Client: This site, on a Streptomyces protein of the nuclear transport factor 2 family, mixes greasy helical side chains with charged ones. How does an antibody Fv cover the former without stranding the latter?
Target: MDLLTAAGADHVRLLYDYLDAGDPDGCGSLLHEAVVAQLPGRPPARGRTEALRAHALPAFPRVRHAVDRLTARDRTVTVTGRRIPADGAAPEQRFVDVFTVGDDGLLRTWARSFTAVP
Starting Fv: VH: QVQLVESGGGLVKPGGSLRLSCAASGFTLIGSAISWVRQAPGKGLEWVGRILLTPTGSTTDYAAPVKGRFTFSRDDSKNTLYLQMSSLKTEDTALYYCTTTDLKLGFRFFHFAYWGQGTLVTVSS VL: DIQMTQSPSSLSASVGDRVTITCRASQSISKYLNWYQQKPGKAPKFLIYAASTLYGGVPSRFRGSGSGTDFTLTISSLQPEDFATYYCQQVKSFPITFGQGTKVEIK

Consultant: Burying nonpolar surface pays, while a buried charge needs a partner to replace its water. All structures and binding effects here are predictions from modelled interfaces, not measurements. Numbering runs sequentially along each chain, and the parent is the best design so far.

Client: Will the target be bound less tightly with glutamine in place of heavy-chain Arg50?

Consultant: Yes, less tightly, by prediction. Arg50 forms a salt bridge with target Asp10, which neutral glutamine cannot reproduce. This design has no reliable pose, so its contacts are unknown.

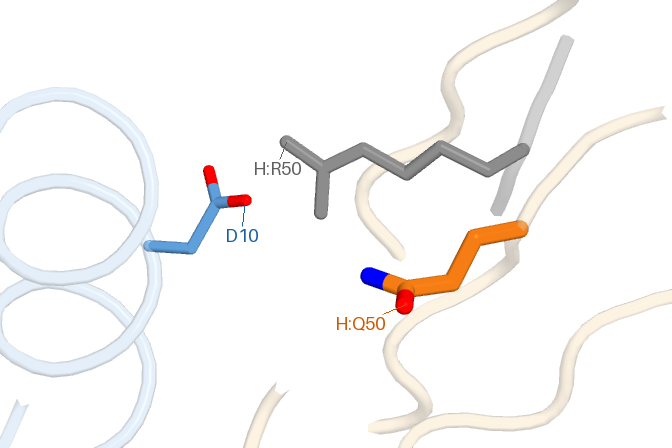
Glutamine in place of heavy-chain Arg50, with target Asp10; old side chains are gray, new ones orange and target residues blue. Each close-up shows one of several predicted models, with close polar atoms joined by dashes; the text goes by what most predictions agree on, which may be fewer bonds.

Client: My colleague thinks glycines in place of light-chain Ser93 and Phe94 weaken binding. Is that true?

Consultant: The prediction agrees. Ser93 rests against target Asp2, while Phe94 covers target Leu3 and Ala6 and hydrogen-bonds to Met1, backbone to backbone. Glycines remove those side chains and may loosen the loop; no dependable pose emerges.

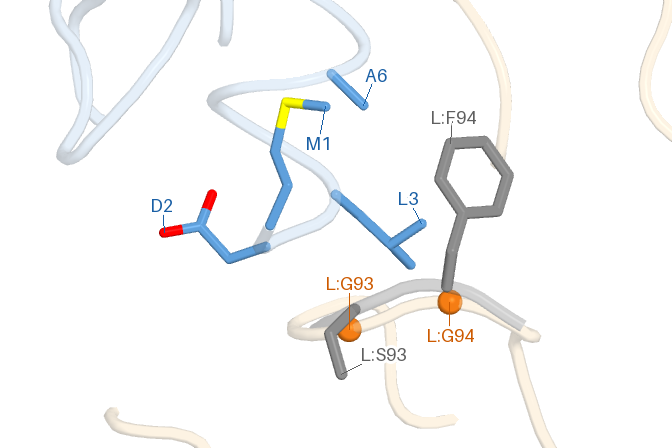
Glycines in place of light-chain Ser93 and Phe94, with target Met1, Asp2, Leu3 and Ala6.

Client: Would tyrosine in place of heavy-chain Leu52, with histidine in place of heavy-chain Arg108, tighten or loosen the grip?

Consultant: Tighten it, in the model, so this becomes the parent. Tyr52 lies against target Asp10 and Leu14, as leucine does. His108 gives up arginine's hydrogen bond to target Ser29 without finding a steady partner. These contacts don't explain the gain, and neither replacement can claim it alone.

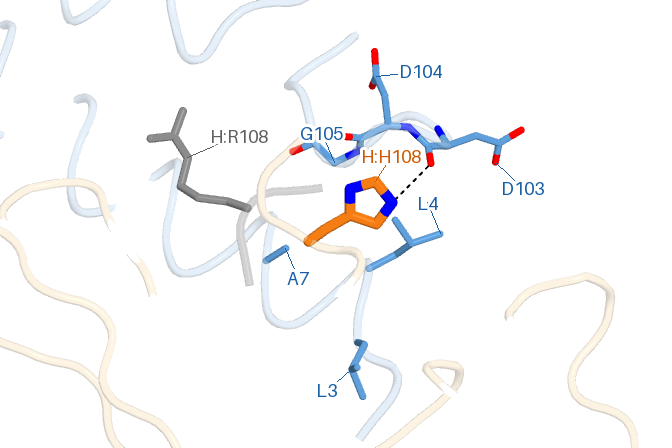
Histidine in place of heavy-chain Arg108, the old binder overlaid on the new pose, near target Leu3, Leu4 and Asp104.

Client: Is serine in place of heavy-chain Thr56 expected to enhance or reduce affinity?

Consultant: Expected to enhance it, and it carries forward. Serine keeps the hydrogen bond to target Asp17 and adds another from its own backbone. Shedding threonine's methyl may let the loop settle around the carboxylate. Heavy-chain Phe107 also reaches target Leu106.

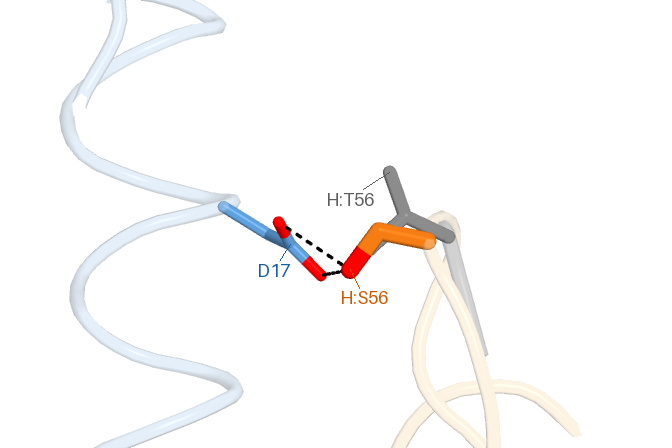
Serine in place of heavy-chain Thr56, with target Asp17.

Client: Does isoleucine in place of heavy-chain Phe107, with serine in place of light-chain Tyr32, show enhanced affinity over the parent?

Consultant: No, predicted affinity is diminished. Phe107 sits against target His11 and Leu106, which isoleucine only grazes. Ser32 loses tyrosine's packing on target Leu4 and its hydrogen bond to target Arg75. Both smaller side chains seem to fall short.

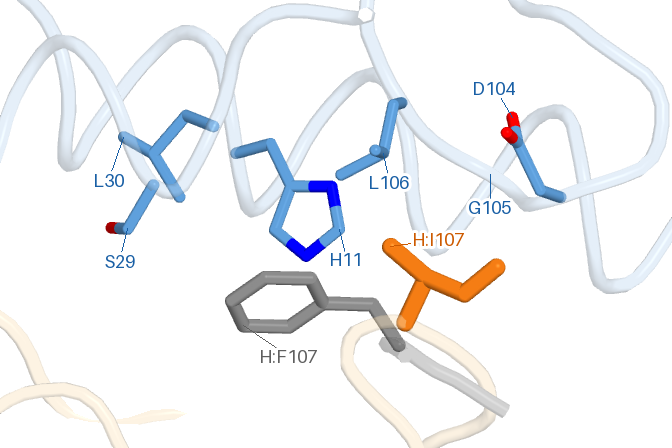
Isoleucine in place of heavy-chain Phe107, near target His11, Asp104 and Leu106.

Client: Is binding gained or reduced with threonine in place of heavy-chain Tyr52 and histidine in place of heavy-chain Phe107?

Consultant: Reduced, as computed. Thr52 gains a hydrogen bond to target Asp10 but leaves Leu14. His107 merely brushes the target, and heavy-chain Ser56 loses its backbone bond to target Asp17. The new polar contact apparently cannot repay those losses.

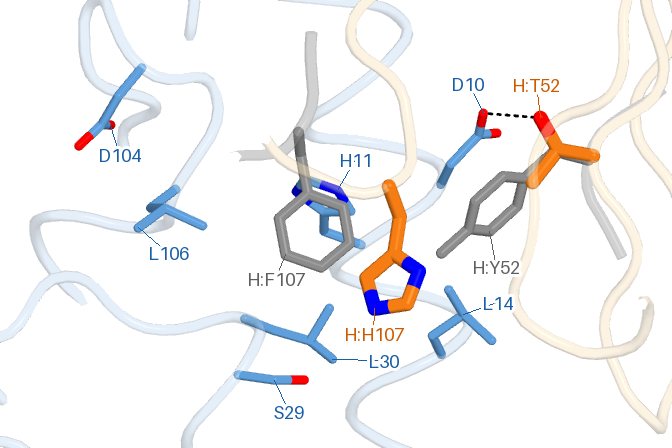
Threonine and histidine in place of heavy-chain Tyr52 and Phe107, near target Asp10, His11 and Leu14.

Client: Will binding be less tight with lysine in place of heavy-chain Arg50 and histidine in place of light-chain Lys92?

Consultant: Yes, far less tight in the prediction, with no trustworthy pose. In the parent, Arg50 pairs with target Asp10 and Lys92 with target Asp2. Lysine keeps the charge but lacks arginine's forked tip, and histidine is mostly neutral, so both salt bridges may suffer.

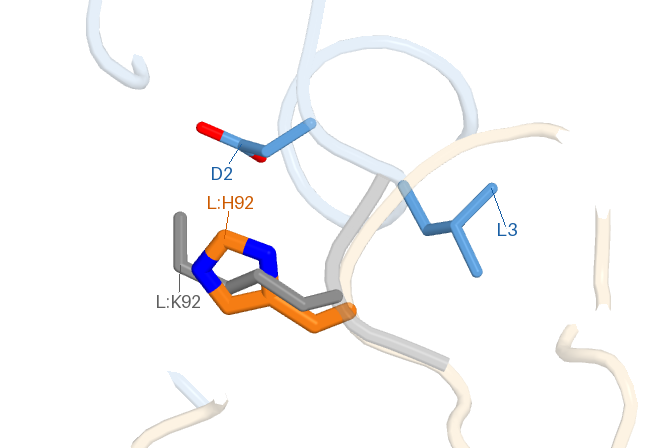
Histidine in place of light-chain Lys92, with target Asp2 and Leu3.

Client: My colleague expects poorer binding with leucine in place of heavy-chain Phe109 and phenylalanine in place of light-chain Ile96. Your opinion?

Consultant: Much poorer, the model says, and the pose is uncertain. Phe109 spans target Ala7, Asp10 and His11, while Ile96 meets target Leu3. Both replacements stay hydrophobic, which suggests that shape matters at one or both positions.

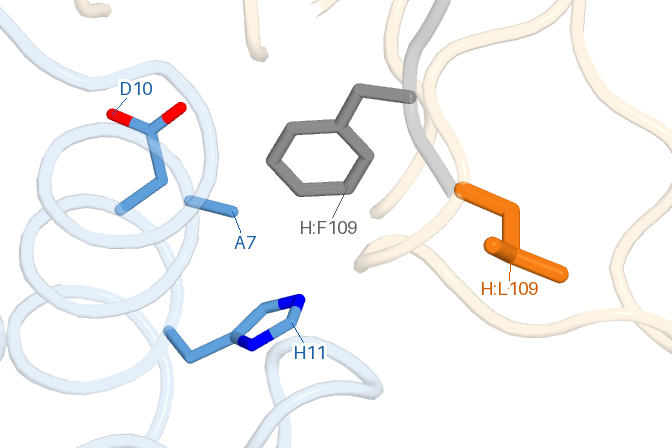
Leucine in place of heavy-chain Phe109, overlaid on the parent's pose, with target Ala7, Asp10 and His11.

Client: Would leucine in place of light-chain Phe94 tighten or loosen the grip?

Consultant: Loosen it greatly, by prediction, leaving no convincing pose. As the only replacement, it points to Phe94 itself. The flat ring over target Leu3 and Ala6 may also position the backbone for its bond to target Met1.

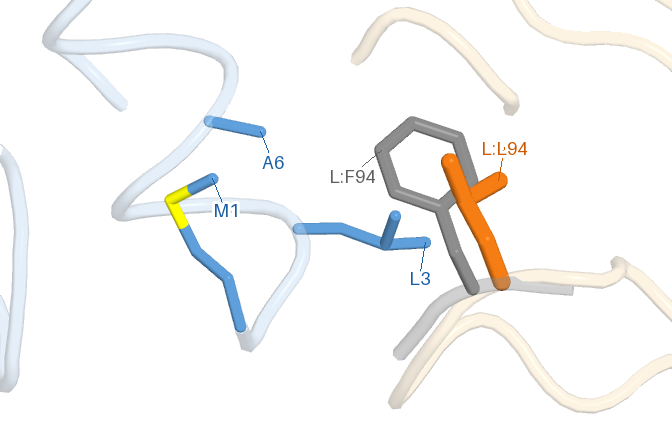
Leucine in place of light-chain Phe94, with target Met1, Leu3 and Ala6.

Client: Should asparagine in place of heavy-chain Thr54, with methionine in place of light-chain Ser93, enhance or reduce affinity?

Consultant: It is expected to reduce it. Asn54 still hydrogen-bonds to target Asp17 but loses threonine's packing on Leu14, and heavy-chain Ser56's backbone bond goes too. Met93, like serine here, only skims the target's N-terminus. The visible losses lie in the heavy chain, though either replacement could contribute.

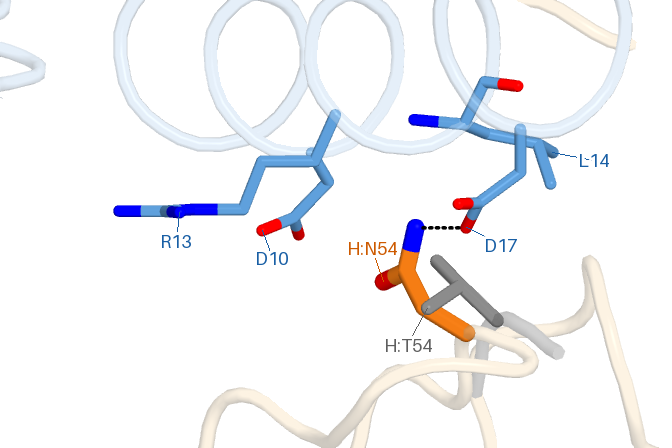
Asparagine in place of heavy-chain Thr54, with target Asp10, Arg13, Leu14 and Asp17.

Client: Does serine in place of heavy-chain Ala33 give enhanced affinity?

Consultant: Yes, enhanced in the model, making it the parent. Neither residue steadily touches the target, so the effect is presumably indirect. Heavy-chain Thr54 now meets target Arg13, and heavy-chain Phe107 trades target His11 for Asp104.

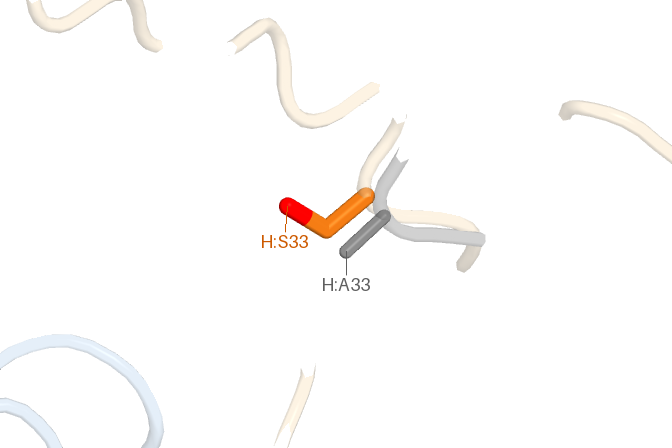
Serine in place of heavy-chain Ala33, with no target residue close enough to draw.

Client: Is binding gained or reduced with glycine in place of heavy-chain Thr101 and serine in place of heavy-chain His108?

Consultant: Predicted binding is gained, and both carry forward. His108, which leans on target Leu4 in this parent, loses that contact as serine; position 101 has no steady contact either way. Heavy-chain Phe107 gains packing on target Ala7 and a backbone-to-backbone hydrogen bond with Asp104. Smaller neighbours may let its loop seat better.

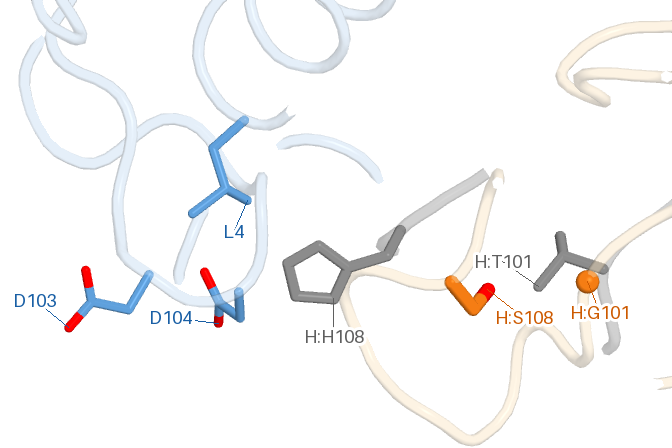
Glycine and serine in place of heavy-chain Thr101 and His108, with target Leu4, Asp103 and Asp104.

Client: Will the target be held less tightly with lysine in place of heavy-chain Leu103?

Consultant: No, more tightly, as modelled, so this is the new parent. Neither side chain makes a lasting target contact. Heavy-chain Pro55 gains target Leu14, while heavy-chain Phe107 loses its new backbone bond. Positive charge might suit this aspartate-rich site, but the contacts leave the cause open.

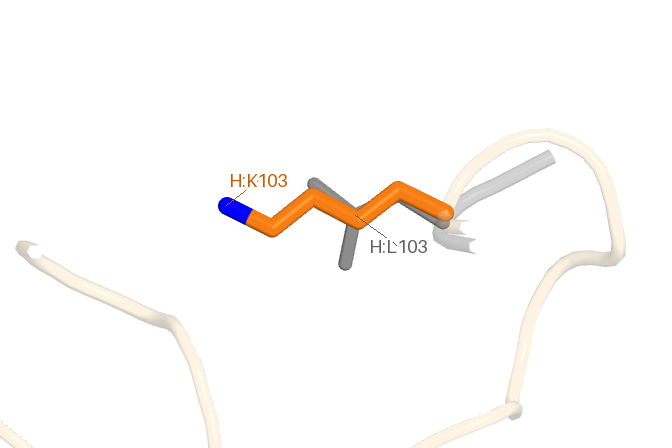
Lysine in place of heavy-chain Leu103, with no target residue close enough to draw.

Client: Is my colleague correct that threonine in place of heavy-chain Arg50, with leucine in place of light-chain Lys92, binds more poorly?

Consultant: Yes, far more poorly by prediction, and no pose is credible. Neither replacement can form the parent's salt bridges to target Asp10 and Asp2. Removing Lys92's charge from beside target Arg75 evidently doesn't compensate.

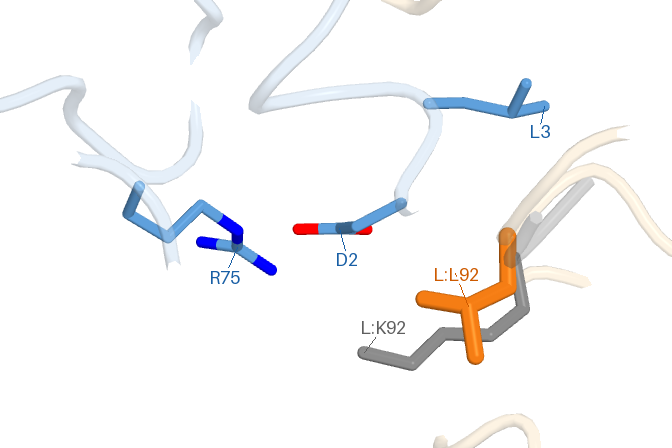
Leucine in place of light-chain Lys92, overlaid on the parent's pose, with target Asp2, Leu3 and Arg75.

Client: Would tryptophan in place of heavy-chain Tyr52, with isoleucine in place of heavy-chain Phe110, tighten or loosen the grip?

Consultant: Loosen it sharply, in the model. Trp52 adds a hydrogen bond to target Asp10's backbone and spreads onto His11 and Leu14, while Ile110 keeps target Leu3. However, heavy-chain Phe109 shifts from target Asp10 and His11 toward Leu3 and Ala6, and heavy-chain Ser56 loses its backbone bond. The larger ring may gain contacts by displacing its neighbours.

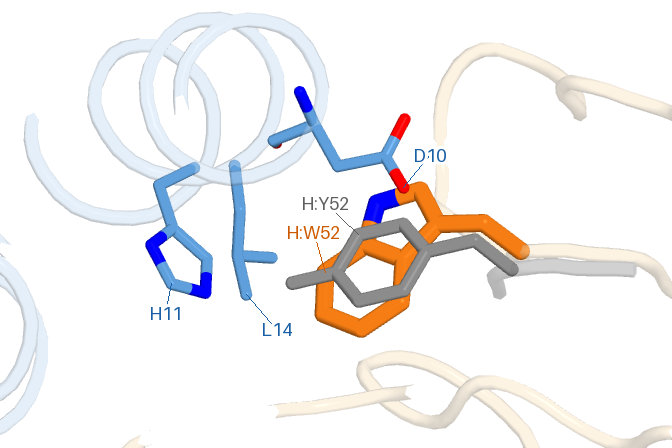
Tryptophan in place of heavy-chain Tyr52, with target Asp10, His11 and Leu14.

Client: Is lysine in place of heavy-chain Thr54 expected to be affinity-enhancing or affinity-reducing?

Consultant: Expected to be strongly reducing. Lysine lies along target Arg13 and Leu14 but loses the hydrogen bond to Asp17, and light-chain Phe94 leaves target Ala6. It probably overshoots the carboxylate and brings like charges together near Arg13.

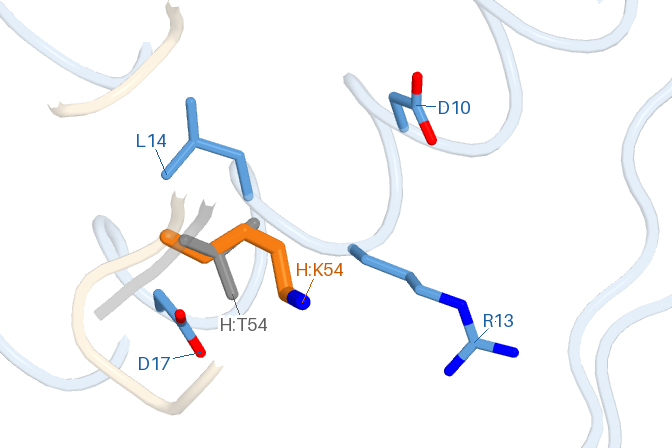
Lysine in place of heavy-chain Thr54, with target Asp10, Arg13, Leu14 and Asp17.

Client: Does serine in place of heavy-chain Phe109 improve on the parent's affinity?

Consultant: No, computed affinity is diminished. Serine has no steady hold on target Ala7, Asp10 or His11, probably leaving a gap along the helix. Heavy-chain Tyr52 regains target Leu14, seemingly too little to compensate.

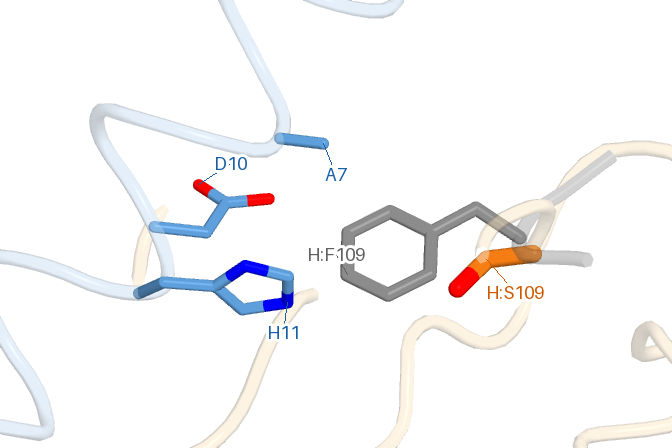
Serine in place of heavy-chain Phe109, with target Ala7, Asp10 and His11.

Client: Which design is best overall, and what does this target want?

Consultant: The best carries heavy-chain Ser33, Tyr52, Ser56, Gly101, Lys103 and Ser108, with the light chain unchanged. It is predicted to bind far better than the start, through a confidently modelled interface.
Its sequence: VH: QVQLVESGGGLVKPGGSLRLSCAASGFTLIGSSISWVRQAPGKGLEWVGRIYLTPSGSTTDYAAPVKGRFTFSRDDSKNTLYLQMSSLKTEDTALYYCTTGDKKLGFSFFHFAYWGQGTLVTVSS VL: DIQMTQSPSSLSASVGDRVTITCRASQSISKYLNWYQQKPGKAPKFLIYAASTLYGGVPSRFRGSGSGTDFTLTISSLQPEDFATYYCQQVKSFPITFGQGTKVEIK

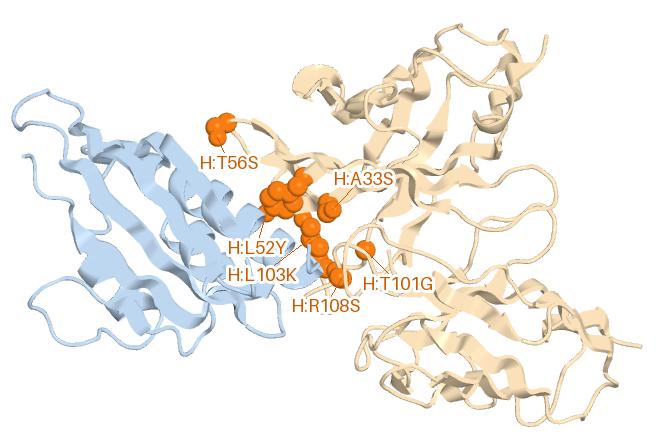
The final complex, target pale blue and binder pale orange, with side chains that differ from the start as orange spheres.

Consultant: The predictions favor a partner for each acid along the target's N-terminal stretch: heavy-chain Arg50 for Asp10, light-chain Lys92 for Asp2, and the small hydroxyl side chains of heavy-chain Thr54 and Ser56 for Asp17. For the nonpolar surface, they favor rings: light-chain Phe94 over Leu3 and Ala6, heavy-chain Phe109 over Ala7 and His11, and heavy-chain Phe107 and light-chain Tyr32 at Leu4. Heavy-chain Phe110 and light-chain Ile96 help enclose Leu3, and heavy-chain Tyr52 flanks Asp10. Positions seen only in paired replacements are less certain.

They argue against losing the salt bridges, shrinking heavy-chain Phe109 or light-chain Phe94, putting lysine at heavy-chain 54, and perhaps crowding heavy-chain 52. Several predicted gains come instead from loop positions with no steady target contact, which may help the contacting side chains settle.